Q: The target is the molybdopterin synthase catalytic subunit from Alphaproteobacteria.

Target sequence: MHINITKDDFDVNAELYKFNQNISNHGAVSIFIGKVRPEQDLKSMQIDCYPEMAQKEVRNIAEISSAKWSLDAVTVVHRYGLLKPNDNIVIVITGSGHRSDCMKANEFIMDFLKSAAPFWKKEIYSDKEIWIEQNQGDLEKLYEWNKI

Starting minibinder sequence: VKEKIKKALEAALEVREKFDTNLEEAKKISEKYLKEVKELRKELLKNEGITKSVKVVFPLYQIFWLVAFGDDPKKAKRYFEKIFSRLLRILSQ

The two are predicted to dock like this:
Amino acid sequence: MHINITKDDFDVNAELYKFNQNISNHGAVSIFIGKVRPEQDLKSMQIDCYPEMAQKEVRNIAEISSAKWSLDAVTVVHRYGLLKPNDNIVIVITGSGHRSDCMKANEFIMDFLKSAAPFWKKEIYSDKEIWIEQNQGDLEKLYEWNKI
Amino acid sequence: VKEKIKKALEAALEVREKFDTNLEEAKKISEKYLKEVKELRKELLKNEGITKSVKVVFPLYQIFWLVAFGDDPKKAKRYFEKIFSRLLRILSQ
């Protein structure tokens, strides 16, 4: 399991390469990449966190996801600090013997990262700054996972 | 389990109230409840799945962590108030 909360940009190919070094016999890998959406007049995005707390919380959700869907490997790299439009924010890689398990696990981790993970996001425009509030729909998606 | 969650919620509200007036007591309460909420989170994941853990216990852990260990009180308060806003909406449903 590889969990990295970092200011540094990451190389998608390097993360996938490292992930594949730890897989011995699996039929499925799911990859999600979140990026800063290039909104009109968006200059940058600030992502704040306490890296110690974020690392523990993301590891905990990755462990829950791994147990629930019997994953063989999980990678989560999540950036913080000042990001530009089109920058990578996050990569989630899940591996399993079954397509459905790795895809569901990946979606569950992302639903947590969007709704309940301790990251605070501010969009910076030329004339204003806006703190992004957590979307109620994203919370409800995360909540529905308990029903499965 | 329900009683432990209720006590932790009451402690979180007390910490929120005391944060500006008695930060040292707020930190002391938060350190105590971090330990309890961490264990409660394990118990809920084992017995009831993740619903209460994600909706209530993860936010409680994060609130207590921010109060106890956030090194900039103004920054920590801004963040735990956002988490409290989420919790209060859940409780009012």
């Amino acid at each position: 399991m590889h969990i990295n909360i970092t200011k540094d940009d990451f190389d998608v190919n390097a993360e996938l390469y490292k992930f594949n070094q730890n897989i011995s016999n699996h039929g499925a890998v799911s990859i999600f990449i979140g990026k800063v959406r290039p909104e009109q007049d968006l200059k940058s995005m600030q992502i704040d966190c306490y890296p110690e707390m974020a690392q523990k919380e993301v590891r905990n959700i990755a462990e829950i996801s791994s147990a629930k869907w019997s994953l063989d490997a999980v990678t989560v790299v999540h950036r913080y600090g000042l990001l530009k439009p089109n920058d990578n924010i996050v990569i989630v890689i899940t591996g399993s013997g079954h397509r459905s398990d790795c895809m569901k696990a990946n979606e569950f981790i992302m639903d947590f990262l969007k709704s309940a993970a301790p990251f605070w996001k501010k969009e910076i425009y030329s004339d204003k700054e806006i703190w992004i509030e957590q979307n109620q729909g994203d919370l409800e998606k995360l909540y529905e996972w308990n029903k499965i | 389990v329900k009683e432990k969650i209720k006590k932790a919620l009451e402690a979180a509200l007390e910490v929120r109230e005391k944060f500006d007036t008695n930060l040292e007591e707020a930190k002391k309460i938060s350190e105590k409840y971090l330990k309890e909420v961490k264990e409660l989170r394990k118990e809920l994941l084992k017995n009831e799945g993740i619903t209460k853990s994600v909706k209530v216990v993860f936010p409680l852990y994060q609130i207590f962590w921010l109060v106890a260990f956030g090194d900039d009180p103004k920054k920590a308060k801004r963040y735990f108030e956002k988490i409290f806003s989420r919790l209060l909406r859940i409780l009012s449903q």

A: The structures and binding effects described here, however plausible, are computed predictions and not measurements.

Q: What does the binder mutation S85N do to affinity for the target?

A: It leaves predicted affinity about the same, so the starting design remains the template, meaning the best design so far. Neither serine nor asparagine at this helix 4 position holds a lasting contact. The pose shifts, though, and binder Tyr79 trades packing against target Tyr50 for Trp131.

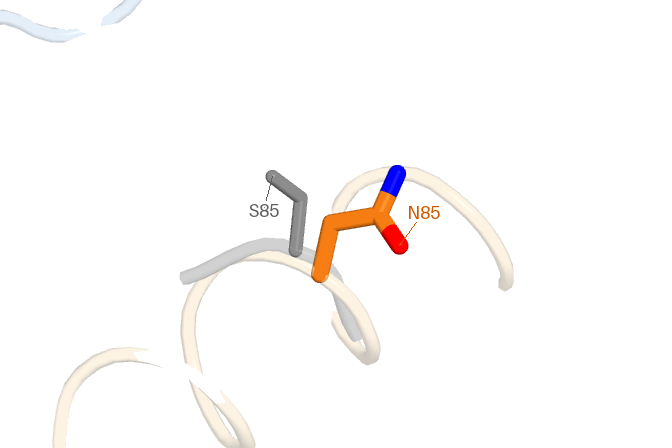
S85N, with the old side chain gray and the new one orange; target residues, otherwise blue, are too distant to appear. These views use one predicted model apiece and draw its polar contacts as dashes; a bond that most other predictions lack is treated as absent in the text.

Q: Tell me if I50S/T51N/Y61Q compromises binding.

A: Yes, predicted binding is severely compromised, and no reliable pose emerges. In the template, loop residue Ile50 rests against target Phe108, Thr51 has no stable contact, and Tyr61 in helix 3 lies against target Glu57. Replacing two packing side chains with polar ones may weaken the interface, but this trial cannot apportion the blame.

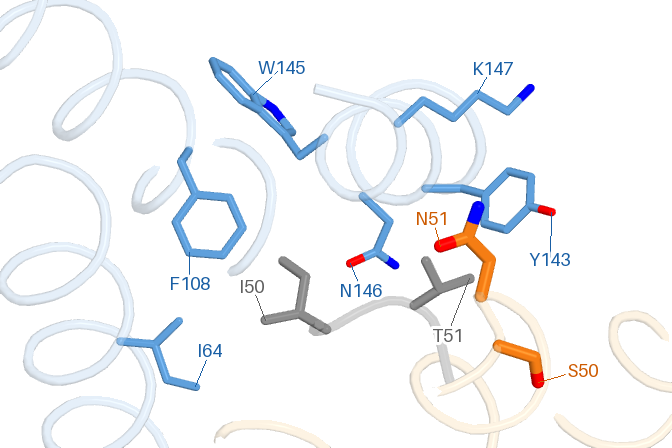
I50S and T51N laid onto the earlier pose, with target residues including Ile64, Phe108 and Tyr143.

Q: I'm thinking about Y61K/K75F/K82W for the binder. Is it worth it?

A: Probably not; binding is predicted to fall sharply. Besides changing Tyr61, this replaces two helix 4 lysines, Lys75 against target Tyr50 and Lys82 against target Trp120. Bulky rings may fit poorly where flexible lysines lay, but without a dependable pose the new contacts are unknown.

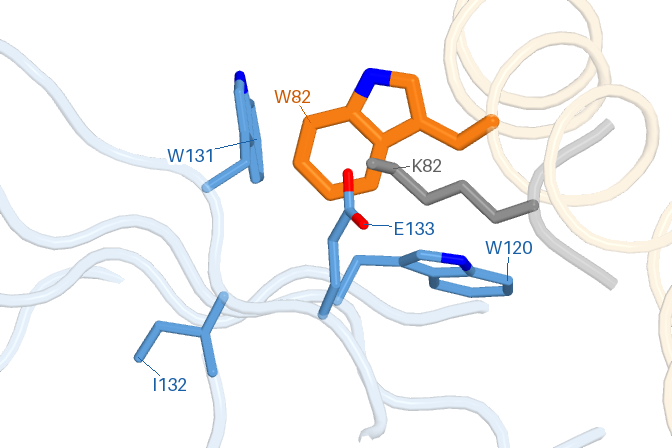
K82W with target Trp120, Trp131, Ile132 and Glu133.

Q: Could V54I/K75M/R86K boost the binder's affinity?

A: No, predicted binding stays level, and the template stands. Binder Lys86 keeps arginine's hydrogen bond to the backbone of target Ser115 and adds one to Gln134. Binder Met75 only grazes target Tyr50, while Ile54 in helix 3 loses valine's faint touch on target Ala116. Gains and losses may cancel.

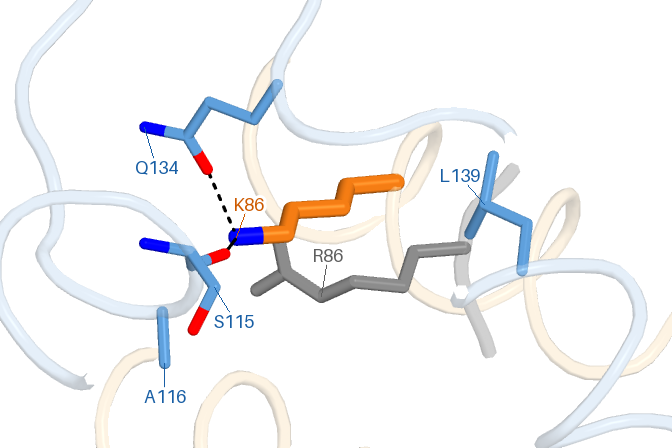
R86K with target Ser115, Ala116, Gln134 and Leu139.

Q: True or false: the L45Y/K55L/Y79V variant binds less tightly than the template.

A: True, it is predicted to bind far less tightly. In helix 4, Val79 still meets target Trp120 but loses tyrosine's hydrogen bond to Asp48 and its packing against Asp48 and Tyr50. Binder Tyr45 retains contact with target Ile64, and Leu55 reaches target Leu142 and Tyr143. Losing the ring at 79 is a plausible cause, though the pose also shifts and no mutation is isolated.

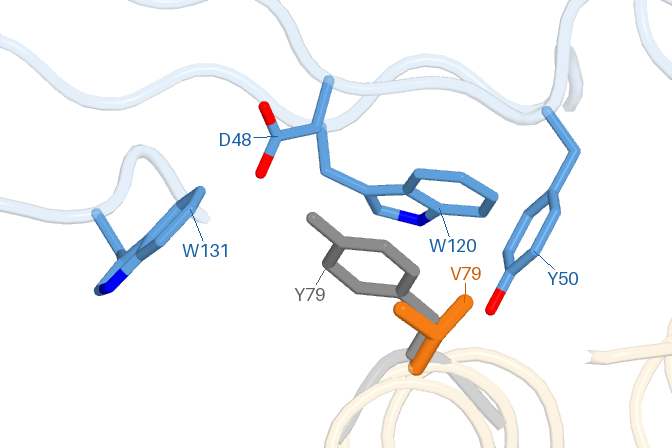
Y79V with target Asp48, Tyr50, Trp120 and Trp131.

Q: What does F58Y/Y61M/L66R do to affinity?

A: It greatly reduces predicted affinity, leaving no trustworthy pose. All three sit in helix 3. The template's Phe58 contacts a patch including target Ile61, Ile64 and Phe112, and its Leu66 meets target Tyr50, Met53 and Trp120. Burying a hydroxyl and a charge against these oily surfaces could be costly, as could losing the Tyr61 ring.

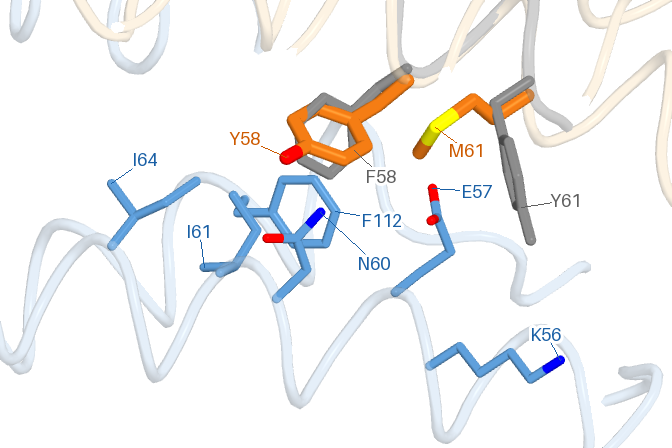
F58Y and Y61M laid onto the earlier pose, with target residues including Glu57, Ile61, Ile64 and Phe112.

Q: Tell me if L45I/V54S/I83V compromises binding.

A: Yes, the predicted loss is large. Ile45 in helix 2 still meets target Ile64, but Ser54 loses a light contact with target Ala116, and Val83 in helix 4 no longer reaches target Trp120. Trimming hydrophobic surface may leave gaps, even when a mutation looks conservative.

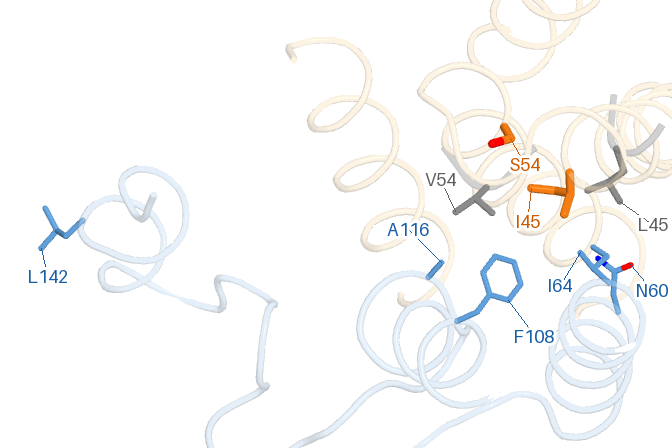
L45I and V54S with target residues including Ile64, Phe108 and Ala116.

Q: Would D71L/D72A/K75L be worth making?

A: Probably not; a steep drop in binding is predicted, with no convincing pose. The template's loop residues Asp71 and Asp72 only brush target Tyr50, while Lys75 lies against it. Such modest contacts hardly explain the drop, though the aspartates might help shape the loop.

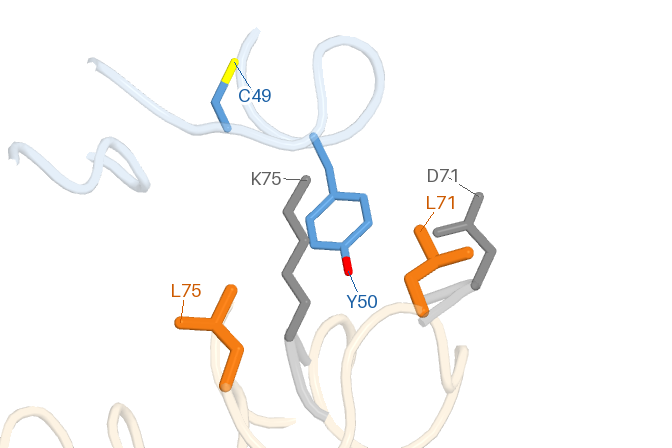
D71L and K75L laid onto the earlier pose, with target Cys49 and Tyr50.

Q: Could Y61Q alone boost affinity?

A: No, it greatly reduces predicted binding, and the binder finds no reliable pose. Its Tyr61 lies against target Glu57, perhaps offering a broad, rigid face that flexible side chains lack. That fits the variants carrying lysine or methionine here, and Y61Q could by itself account for the I50S/T51N/Y61Q result.

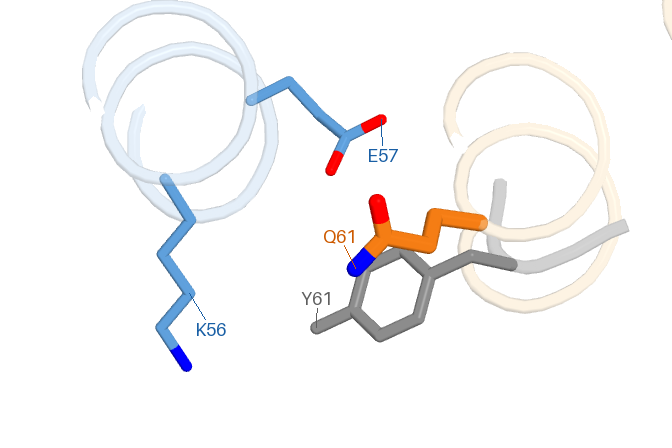
Y61Q laid onto the earlier pose, with target Lys56 and Glu57.

Q: True or false: the K42N variant binds less tightly than the template.

A: False; it is predicted to bind more tightly and becomes the template. Lys42 in helix 2 has no lasting contact, whereas Asn42 lightly touches target Asn60 and Ile64. Elsewhere, binder Asp71 gains a hydrogen bond to target Tyr50 and Arg89 a salt bridge to target Glu133, while Tyr79 loses its hydrogen bond to target Asp48. The benefit may be largely indirect.

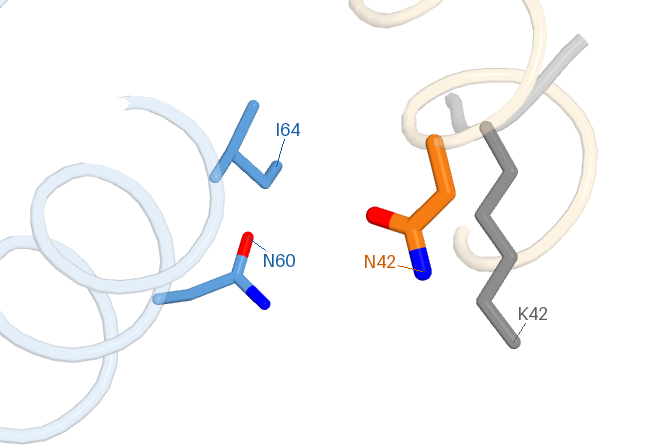
K42N with target Asn60 and Ile64, the old binder laid onto the new pose.

Q: What does L88Y do to affinity?

A: It sharply reduces predicted affinity and is not kept. In the new template, Leu88 in helix 4 nestles against target Gly137, Leu139 and Leu142. Tyrosine holds none of these contacts, suggesting that the larger ring fits poorly in this version of the binder.

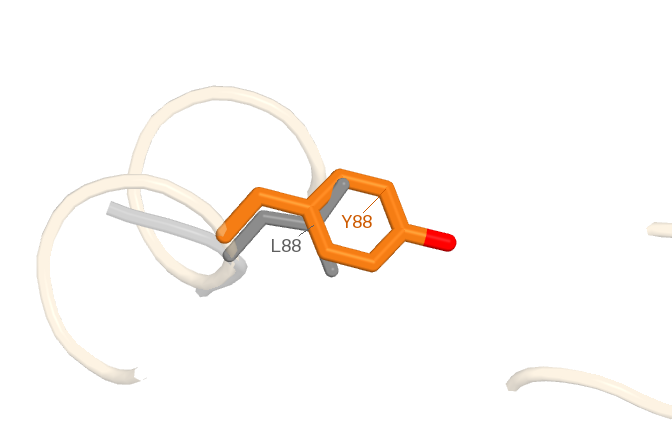
L88Y, the old binder laid onto the new pose, with no target residue near enough to draw.

Q: Tell me if R16K/K46F/S85N compromises binding.

A: It doesn't; it strengthens predicted binding, and all three mutations join the template. In helix 2, Lys46 only grazes target Lys68, but Phe46 covers target Ile64, Ala67 and Lys68 and hydrogen-bonds to that lysine through its backbone. Binder Asn85 settles against target Asn135, while Lys16 in helix 1 loses a faint contact with target Leu139. Binder Asn42 also gains a hydrogen bond to target Asn60. A ring suits that largely nonpolar patch, and S85N was neutral earlier, but K46F is not isolated.

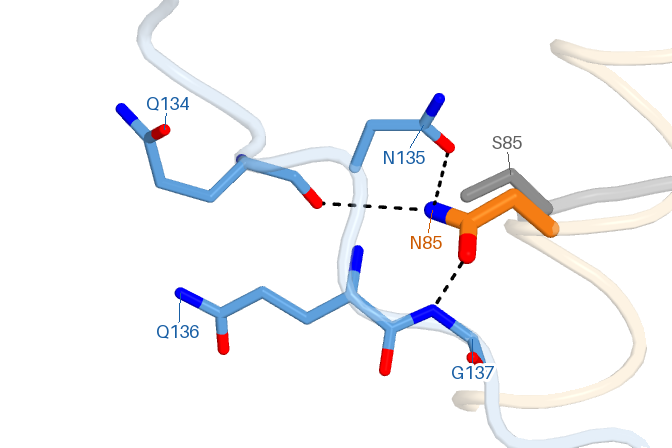
S85N with target Gln134, Asn135, Gln136 and Gly137.

Q: I'm considering E10V/W65E/D71Y. Is it worth it?

A: Probably not; binding is predicted to fall. Trp65 in helix 3 spreads across target Tyr50, Glu52, Met53 and Lys56, whereas glutamate gives that up and puts a negative charge near target Glu57. Binder Tyr71 swaps hydrogen bonds to target Tyr50 for packing, and Val10 merely brushes target Asn146. Lost contacts and repulsion may both contribute.

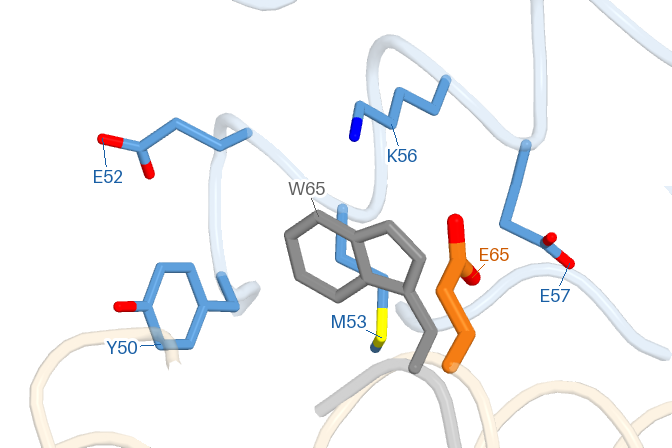
W65E with target Tyr50, Glu52, Met53, Lys56 and Glu57.

Q: Could L66M boost affinity?

A: No, binding is expected to stay level, so the template keeps leucine. Binder Met66 preserves the contact with target Tyr50 and also reaches Met53, but the added packing brings no evident benefit.

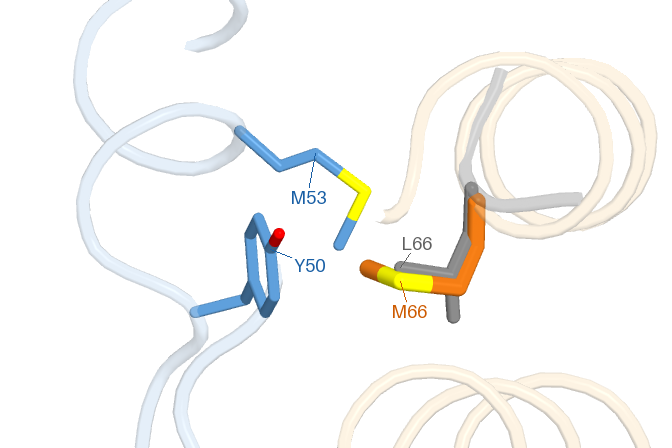
L66M with target Tyr50 and Met53.

Q: True or false: the L66I/A76S/F80M variant binds less tightly than the template.

A: False; predicted binding is roughly equal, and the template is unchanged. Binder Ile66 also meets target Tyr50 and Met53, suggesting that this site accepts several medium-sized hydrophobic residues. In helix 4, Ser76 loses alanine's slight touch on target Tyr50, and position 80 has no stable target contact either way.

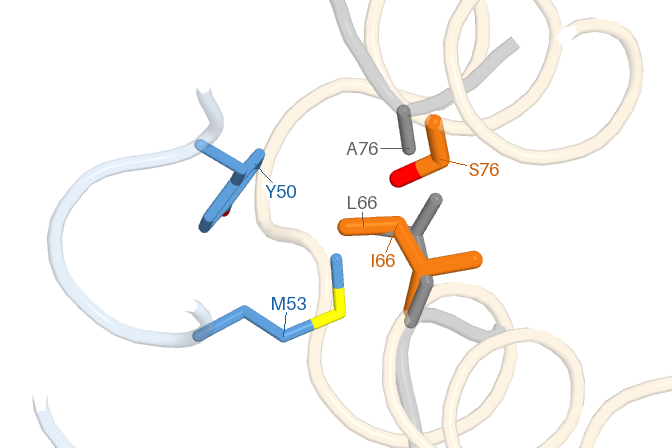
L66I and A76S with target Tyr50 and Met53.

Q: What does F58T/Y79F/L88Y do to affinity?

A: It raises predicted affinity, and the variant becomes the template. Binder Thr58 keeps the contacts with target Phe112 and Ala116 that Phe58 makes by this stage. Binder Phe79 still lies against target Asp48, Cys49, Tyr50 and Trp120, losing the hydrogen bond to the Cys49 backbone, while neighbouring Arg78 gains a salt bridge to target Asp48. Binder Tyr88 retains target Asp138 and Leu142 but gives up Gly137 and Leu139. No single mutation can be credited, and since L88Y alone was damaging earlier, its effect appears to depend on context.

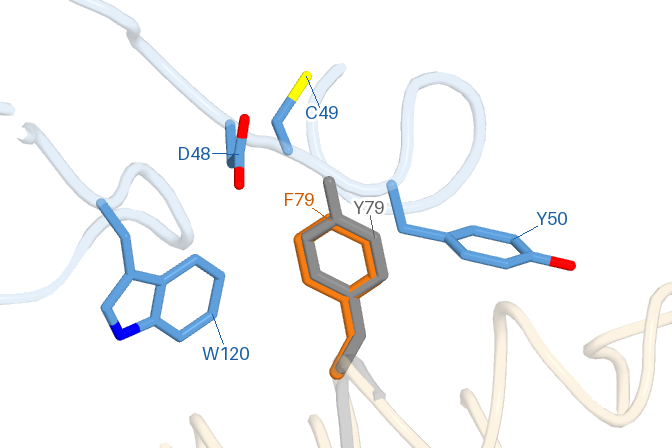
Y79F with target Asp48, Cys49, Tyr50 and Trp120.

Q: Which design is best overall?

A: That last one, carrying R16K/K42N/K46F/F58T/Y79F/S85N/L88Y. It is predicted to bind far better than the start, with a confidently modelled interface.

Final sequence: VKEKIKKALEAALEVKEKFDTNLEEAKKISEKYLKEVKELRNELLFNEGITKSVKVVTPLYQIFWLVAFGDDPKKAKRFFEKIFNRLYRILSQ

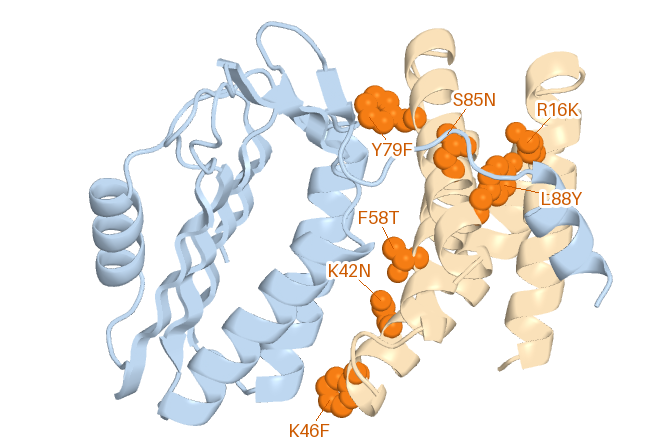
The whole final complex, with the target pale blue, the binder pale orange and side chains that differ from the start as orange spheres.

Q: What does this target want from a binder?

A: The predictions favor broad hydrophobic contact supported by polar bonds. In helix 2, nonpolar Leu45 and Phe46 cover the patch around target Ile64, while Arg41 pairs with target Glu57 and Asn42 with target Asn60. Helix 3 favors aromatic Tyr61 and Trp65 and a medium-sized hydrophobic residue at 66, facing target Tyr50, Met53 and Glu57. Binder Gln62 and loop residue Asp71 add hydrogen bonds there.

Helix 4 favors a ring at 79, with no need for its hydroxyl, and isoleucine at 83, both against target Trp120. Its arginines pair with target Asp48 and Glu133, while binder Leu13, Phe84, Leu87 and Tyr88 gather around target Leu142.

The clearest thing to avoid is glutamine in place of binder Tyr61. With less certainty, because the mutations came in groups, the predictions disfavor charges at 65 or 66, valine at 79 or 83, and nonpolar replacements for the aspartates at 71 and 72. Tyrosine at 88 needs judging afresh in each template.